# Antibody Fv variants against an EthD domain-containing protein

The target was an EthD domain-containing protein from Pleosporales.

Target sequence: MAGGQVIVAYPRKEGYKFNKEYYLSTHMPLAAKHWKKHGMKSYTVTELSADGPYTYSVVIEFESAEGWGAAATDPNTKDVMEDVPNFSSEQPILISGGVISRETV

Starting Fv: VH: EVQLVQSGAEVKKPGSSVKVSCKASGGTLSGYAVSWVRQAPGQGLEWMGVINTFFGTTNYAQKFQGRVTITADESTSTAYMELSSLRSEDTAVYYCARGYKRKFSISLAYWGQGTLVTVSS VL: NFMLTQPHSVSESPGKTVTISCTRSSGSILLFYVQWYQQRPGSAPTTVIYEFNKRPSGVPDRFSGSIDSSSNSASLTISGLKTEDEADYYCQSTEFHGLHFVFGGGTKLTVL

Predicted structure:
Amino acid sequence: MAGGQVIVAYPRKEGYKFNKEYYLSTHMPLAAKHWKKHGMKSYTVTELSADGPYTYSVVIEFESAEGWGAAATDPNTKDVMEDVPNFSSEQPILISGGVISRETV
Amino acid sequence: EVQLVQSGAEVKKPGSSVKVSCKASGGTLSGYAVSWVRQAPGQGLEWMGVINTFFGTTNYAQKFQGRVTITADESTSTAYMELSSLRSEDTAVYYCARGYKRKFSISLAYWGQGTLVTVSS
Amino acid sequence: NFMLTQPHSVSESPGKTVTISCTRSSGSILLFYVQWYQQRPGSAPTTVIYEFNKRPSGVPDRFSGSIDSSSNSASLTISGLKTEDEADYYCQSTEFHGLHFVFGGGTKLTVL
């Protein structure tokens, strides 16, 4: 199975605030704690180019697309979502899907 | 146990501003979220905005964006709400409320006694 | 953008049980904590339930909260009704995972 992927990105707006140290040390470990049982395998956090419309992103790899579906309905996910105001002034976008190809060049 | 004590009632003219204070005693506002909620005569509760003193950010209801400013002075354990360009429909009781736990929380634990702001000519 | 819908009023006799509903119009009730506030006439609100079903210190255990994912709703249940329970009750939850708060329209509880 090729797996599932969730992409979260935080908008760049004038005056935005983002605490990357908290995100890396507290928020993402909290998400991993609750979503590991749903097949969360890894995540990659990126500080995005200053000339683009987003500031930070995370790509989260799941063993399957169904894993994100299970995570999204897990009652513990409310703790992950409620934590967003502790590190970001902006509501992120969240997009997800099934992985159809993974190649190394 | 924390108590929230608000400033006294105010009578204002249309077009002016009001600044309501909310002081914590027996506890602190530092590290907590503090919301402001108003209630017009005979109406329900209406959320105006929140200050997250842990992160140092504010979020306002769209209806009040551009007219409301919420601040906090952590050294005096006092939060403030300032509403500008007052209209008669801004006549209401204004409440402050603090969360139960440090960091941001959407639950409102401790409520101030309310401050009546009357806007009339 | 979501709404929390409550009945306008409910009534019940002393000693009986009443349930007040709070239905969320969009987004899963499971993902967004619900709080309940009591407001007696002329008084500031006080919190009777937070985080779905937790009671603050001093709130009697006859007050309870629950959720039902199939109807996408939360409920406040008050058993052993007393005349002092006559008040307005508001549910509250969030939009955008804690960045915007919404109150229900309120429910007037009359104890006959």

All structures and binding effects here were model predictions, and experiments might show otherwise.

## The loops around target K78, E82 and Q91

The first design was L:F52D + L:H97G (H: and L: mark the heavy and light chains, target residues have no prefix, and each chain is numbered sequentially). L:F52 had rested against K78, while L:H97 had grazed M81 and P85. The pair was predicted to improve binding and became the parent sequence. L:D52 formed a salt bridge with K78, and L:G97 made a backbone-to-backbone hydrogen bond with M81. Either charge pairing or a closer backbone approach could have contributed.

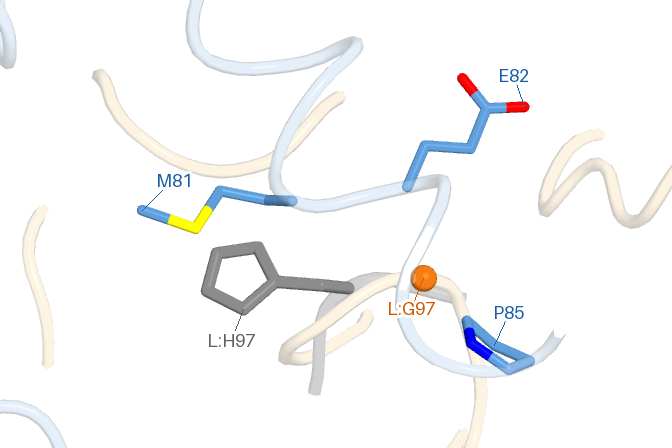
L:H97G beside M81, E82 and P85, with the old residue gray, the new one orange and the target blue. Each close-up shows one of several predicted models, with close polar atoms joined by dashes; only those that persist from model to model count as bonds in the text.

In H:F104H + L:F32Y, the replaced rings had touched P85 and M81, respectively. Predicted affinity was about the same, so the parent stayed. H:H104 kept P85 and hydrogen-bonded to the E82 backbone, while L:Y32 still met M81. Both sites apparently tolerated more polar rings.

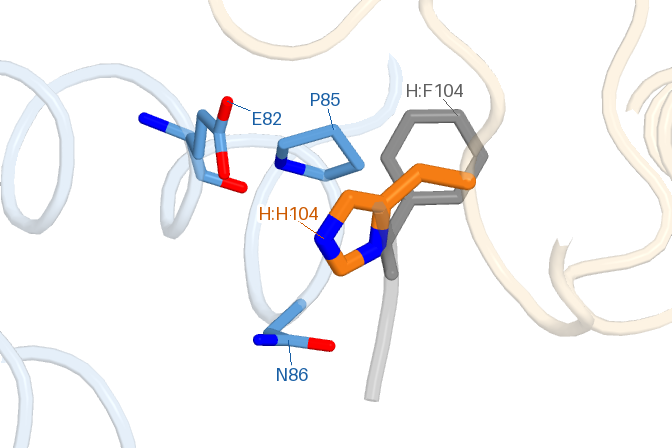
H:F104H with E82, P85 and N86.

H:F104S + L:G97L replaced the same ring on P85 and the glycine bonded to M81. This was predicted to be neutral and was not kept. H:S104 still touched P85, suggesting that a ring was optional. L:L97 exchanged the backbone bond for packing on V84, P85, E90 and Q91, perhaps an even trade.

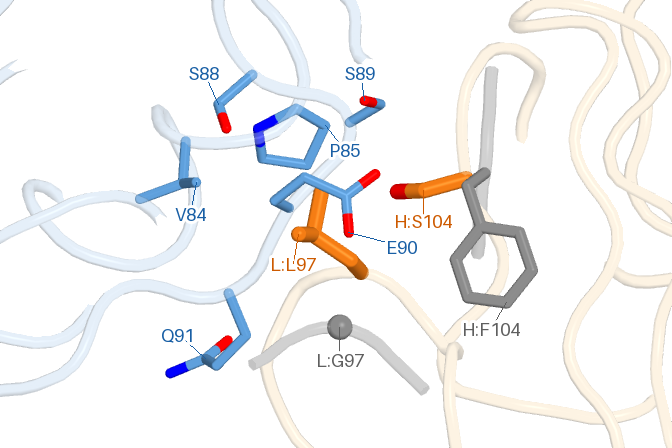
H:F104S + L:G97L near V84, P85, E90 and Q91, with the old binder overlaid on the new pose.

L:L30E + L:D52Y changed a leucine lying against T73 and the aspartate paired with K78. The design was expected to hurt binding and was dropped. It could not be placed reliably on the target, so loss of the salt bridge remained only a plausible explanation.

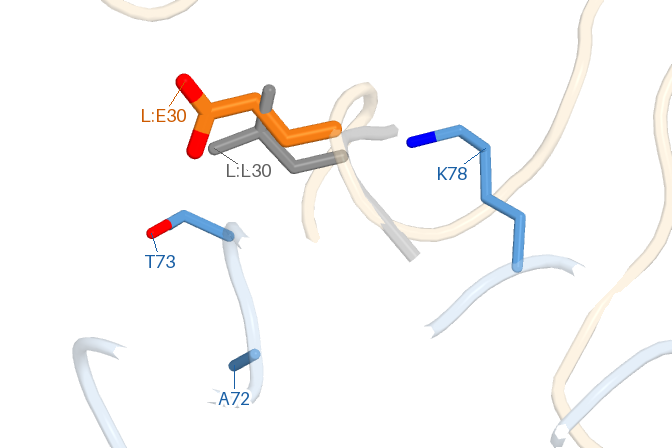
L:L30E near A72, T73 and K78.

L:E95L removed a glutamate that had touched and hydrogen-bonded to Q91. Predicted binding hardly moved, and the parent was retained. Leucine preserved the packing without the bond, which therefore seemed to contribute little.

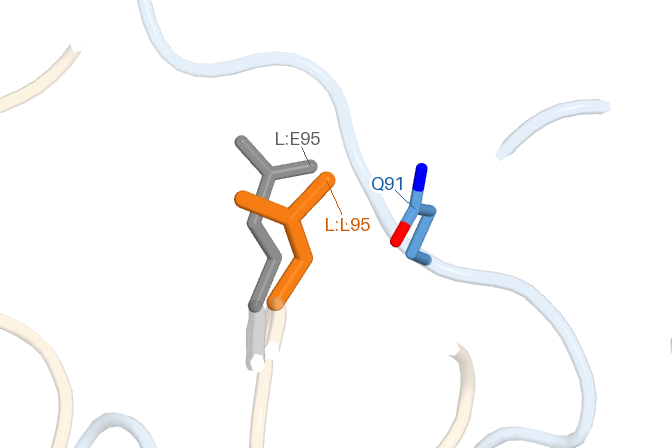
L:E95L beside Q91.

Next came H:S105R + L:Y33Q. The serine had lacked a stable partner, whereas the tyrosine had leaned on K78 and hydrogen-bonded to D79. Predicted affinity was lower, and neither mutation was kept. Both new residues engaged E82, arginine by a salt bridge and glutamine by a hydrogen bond. These gains may not have repaid the loss of the tyrosine's contacts along the helix.

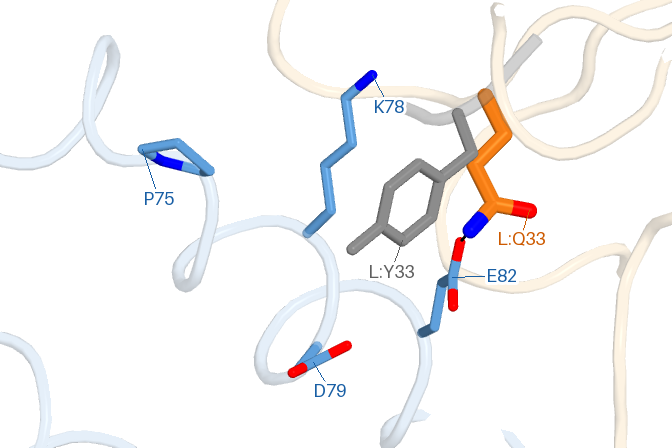
L:Y33Q with K78, D79 and E82.

L:F32L replaced the CDR-L1 ring that had rested on M81. Predicted affinity was much higher, and this became the parent sequence. L:L32 gave up M81 and made a backbone hydrogen bond to K78. Elsewhere, H:F54 settled against Y22 and N86, and H:F55 against F18, although L:E95 and L:F96 lost some contacts. The smaller side chain may have let the whole Fv sit better, which the bulky tyrosine tried earlier would not have allowed.

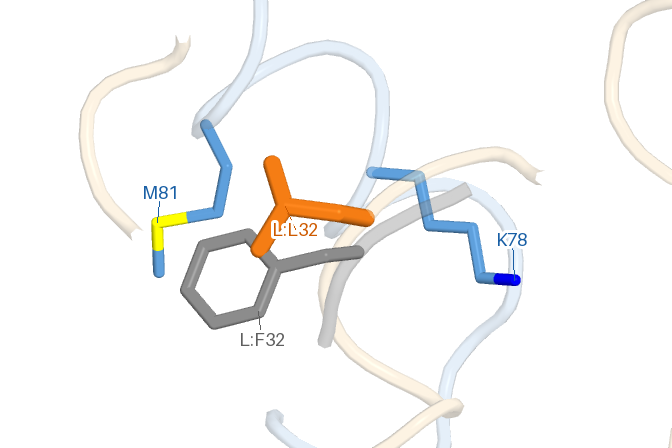
L:F32L beside K78 and M81.

In H:S105K + L:L30Q, the serine had only brushed E82 and the leucine had contacted T73. The pair was predicted to be neutral, leaving the parent unchanged. L:Q30 kept T73. H:K105 formed a salt bridge with E82 while H:K101 lost its own, so one lysine apparently just displaced another.

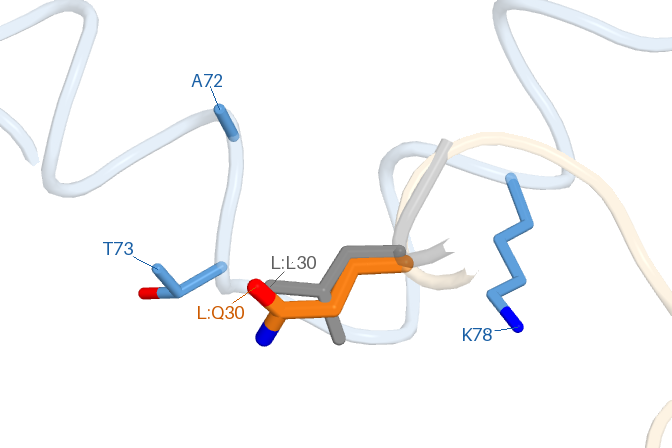
L:L30Q near A72, T73 and K78.

H:N59S + H:I106R altered an asparagine that had skimmed S89 and an isoleucine that had held E82 through packing and a backbone hydrogen bond. It was predicted to impair binding severely and was discarded. H:S59 had no lasting contact. H:R106 reached P85 and formed a salt bridge with E82, again at the expense of H:K101. Arginine may have added bulk and redundant charge, though its effect was not isolated.

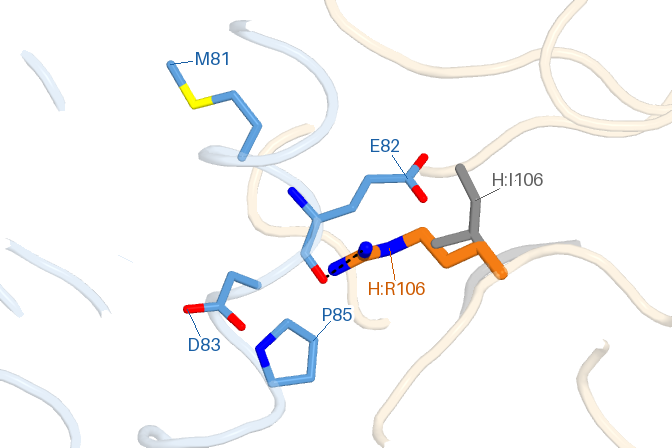
H:I106R with M81, E82 and P85.

## CDR-H2 and the surface around target K17 and N86

H:F55Y + L:Y33N changed two well-connected rings. H:F55 had touched K17, F18, N19, N86, F87 and S88, while L:Y33 had lain along K78, D79 and E82. Predicted affinity was far lower, so the parent stood. H:Y55 retained only N86 and F87, L:N33 only E82, and neighboring H:F54 lost Y22 and N86. Either mutation could have been responsible, but the earlier L:Y33Q design also pointed to a cost of removing that tyrosine.

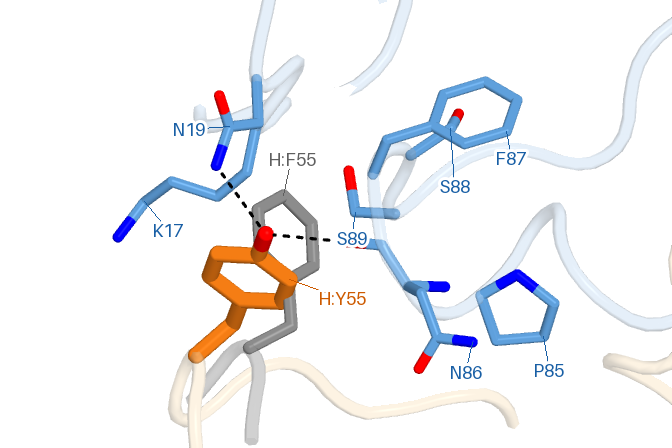
H:F55Y among K17, N19, N86, F87 and S88.

H:T57N replaced a threonine that had touched K17. No appreciable change in binding was predicted, and it was not carried forward. Asparagine met S89 instead, H:N52 gained a hydrogen bond to N86, and H:F55 lost F18 and N19. These shifts probably balanced out.

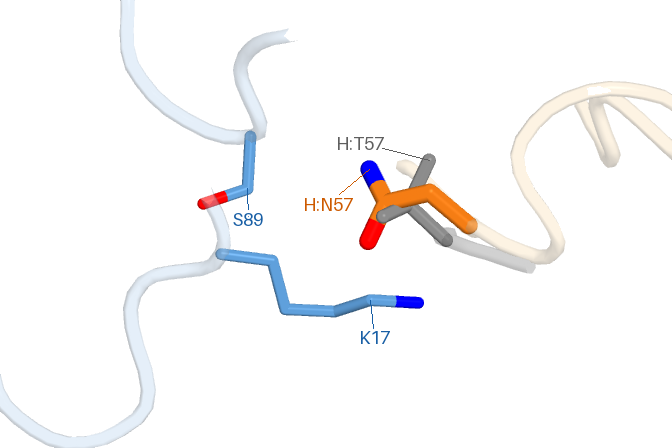
H:T57N with K17 and S89.

H:F54L removed the ring lying against Y22 and N86. This single mutation was predicted to be strongly deleterious and was rejected. Leucine kept N86 but no longer reached Y22, and the backbone bond from H:G56 to K17 disappeared. A broad aromatic face likely suited this site better than a shorter, branched side chain.

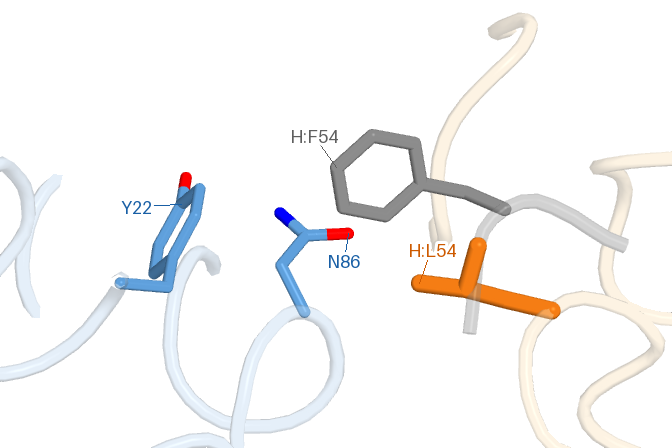
H:F54L beside Y22 and N86.

## CDR-L3 and the target loop around Q91

In H:A33F + L:L99R, the alanine had made no persistent contact, while the leucine had covered P85, E90 and Q91. The pair was expected to hurt binding greatly and was set aside. L:R99 gained a salt bridge with E90 but left P85, which H:F33 now touched. H:F54 lost Y22 and N86, suggesting that the larger residues had unseated CDR-H2.

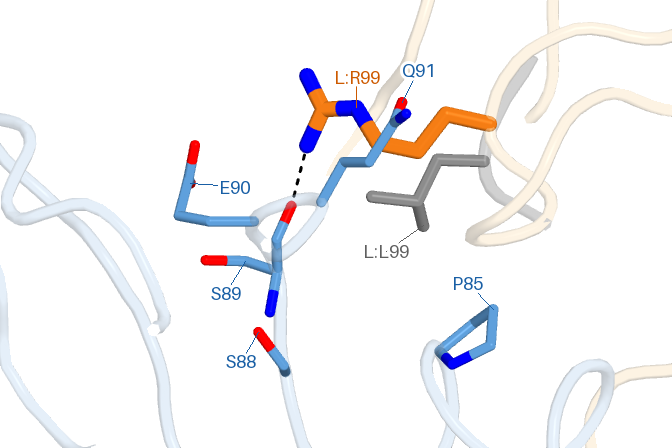
L:L99R with P85, E90 and Q91.

L:F96H + L:G98I replaced a ring nestled against M81, P92 and L94 and a glycine just within reach of P85. Predicted affinity fell sharply, and the parent was kept. L:H96 preserved the backbone bond to Q91 but lost L94, L:I98 touched Q91, and H:I106 lost its backbone bond to E82. Histidine may have been too polar for this hydrophobic patch, or isoleucine may have strained the loop.

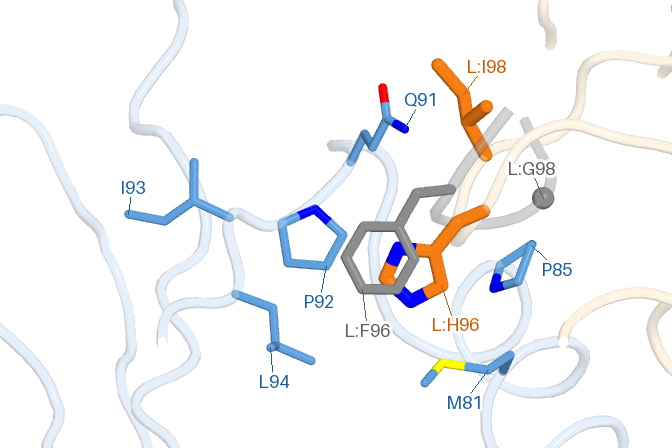
L:F96H + L:G98I near M81, P85, Q91, P92 and L94.

## The target helices at A72 and Y22

H:Y100P + L:L31S changed a tyrosine with no regular target partner and a leucine resting on A72. The design was predicted to be highly deleterious and was not adopted. H:P100 likewise had no partner, L:S31 only grazed K78 and M81, and H:F54 again lost its packing. Proline could have reshaped CDR-H3, or serine could have removed a useful hydrophobic support.

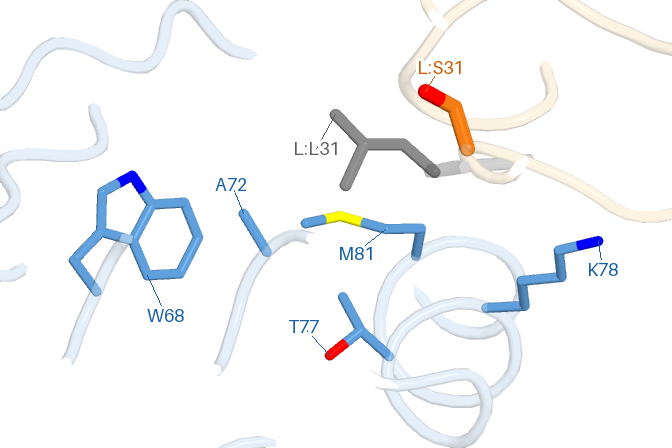
L:L31S with W68, A72, K78 and M81.

H:F54Y + H:F55N altered the ring on Y22 and N86 and its neighbor, which had spanned K17 to N19 and N86 to S88. The pair was predicted to be beneficial and became the parent sequence. H:Y54 kept both partners, while H:N55 traded broad packing for hydrogen bonds to the P85 and N86 backbone. H:N52 also bonded to N86 and L:L31 reached W68, though H:G56 released K17. Keeping an aromatic ring while adding an amide suited to the target backbone may have explained the gain, but neither mutation was tested alone.

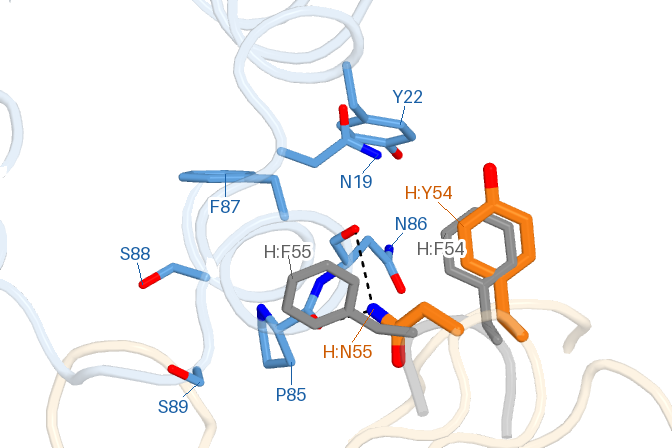
H:F54Y + H:F55N near Y22, P85, N86 and F87.

## The whole interface

The best design carried L:F52D + L:H97G + L:F32L + H:F54Y + H:F55N, and its predicted affinity was much higher than that of the starting Fv. Its interface was modelled with confidence.

Final Fv: VH: EVQLVQSGAEVKKPGSSVKVSCKASGGTLSGYAVSWVRQAPGQGLEWMGVINTYNGTTNYAQKFQGRVTITADESTSTAYMELSSLRSEDTAVYYCARGYKRKFSISLAYWGQGTLVTVSS VL: NFMLTQPHSVSESPGKTVTISCTRSSGSILLLYVQWYQQRPGSAPTTVIYEDNKRPSGVPDRFSGSIDSSSNSASLTISGLKTEDEADYYCQSTEFGGLHFVFGGGTKLTVL

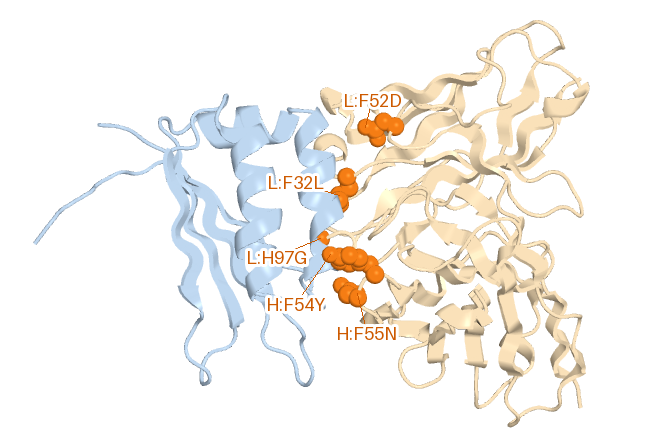
The final complex, with the target pale blue, the binder pale orange and side chains differing from the start as orange spheres.

The predictions favored, most directly, leucine over an aromatic ring at L:32 and an aromatic ring over leucine at H:54, against Y22 and N86. Paired mutations gave less direct support to an acid at L:52 facing K78 and a small hydrogen-bonding residue at H:55 beside the P85 and N86 backbone. They also favored keeping L:Y33 along K78 and D79, and hydrophobic side chains at L:31, L:96, L:99 and H:106. Positions H:57, H:104, L:95 and L:97 appeared more tolerant.

The predictions gave no reason to add positive charge near E82, which H:K101 already served, or near E90: designs with such salt bridges were neutral at best. They favored preserving the fit across both chains, and suggested caution with extra bulk at H:33 or L:98 and with proline at H:100.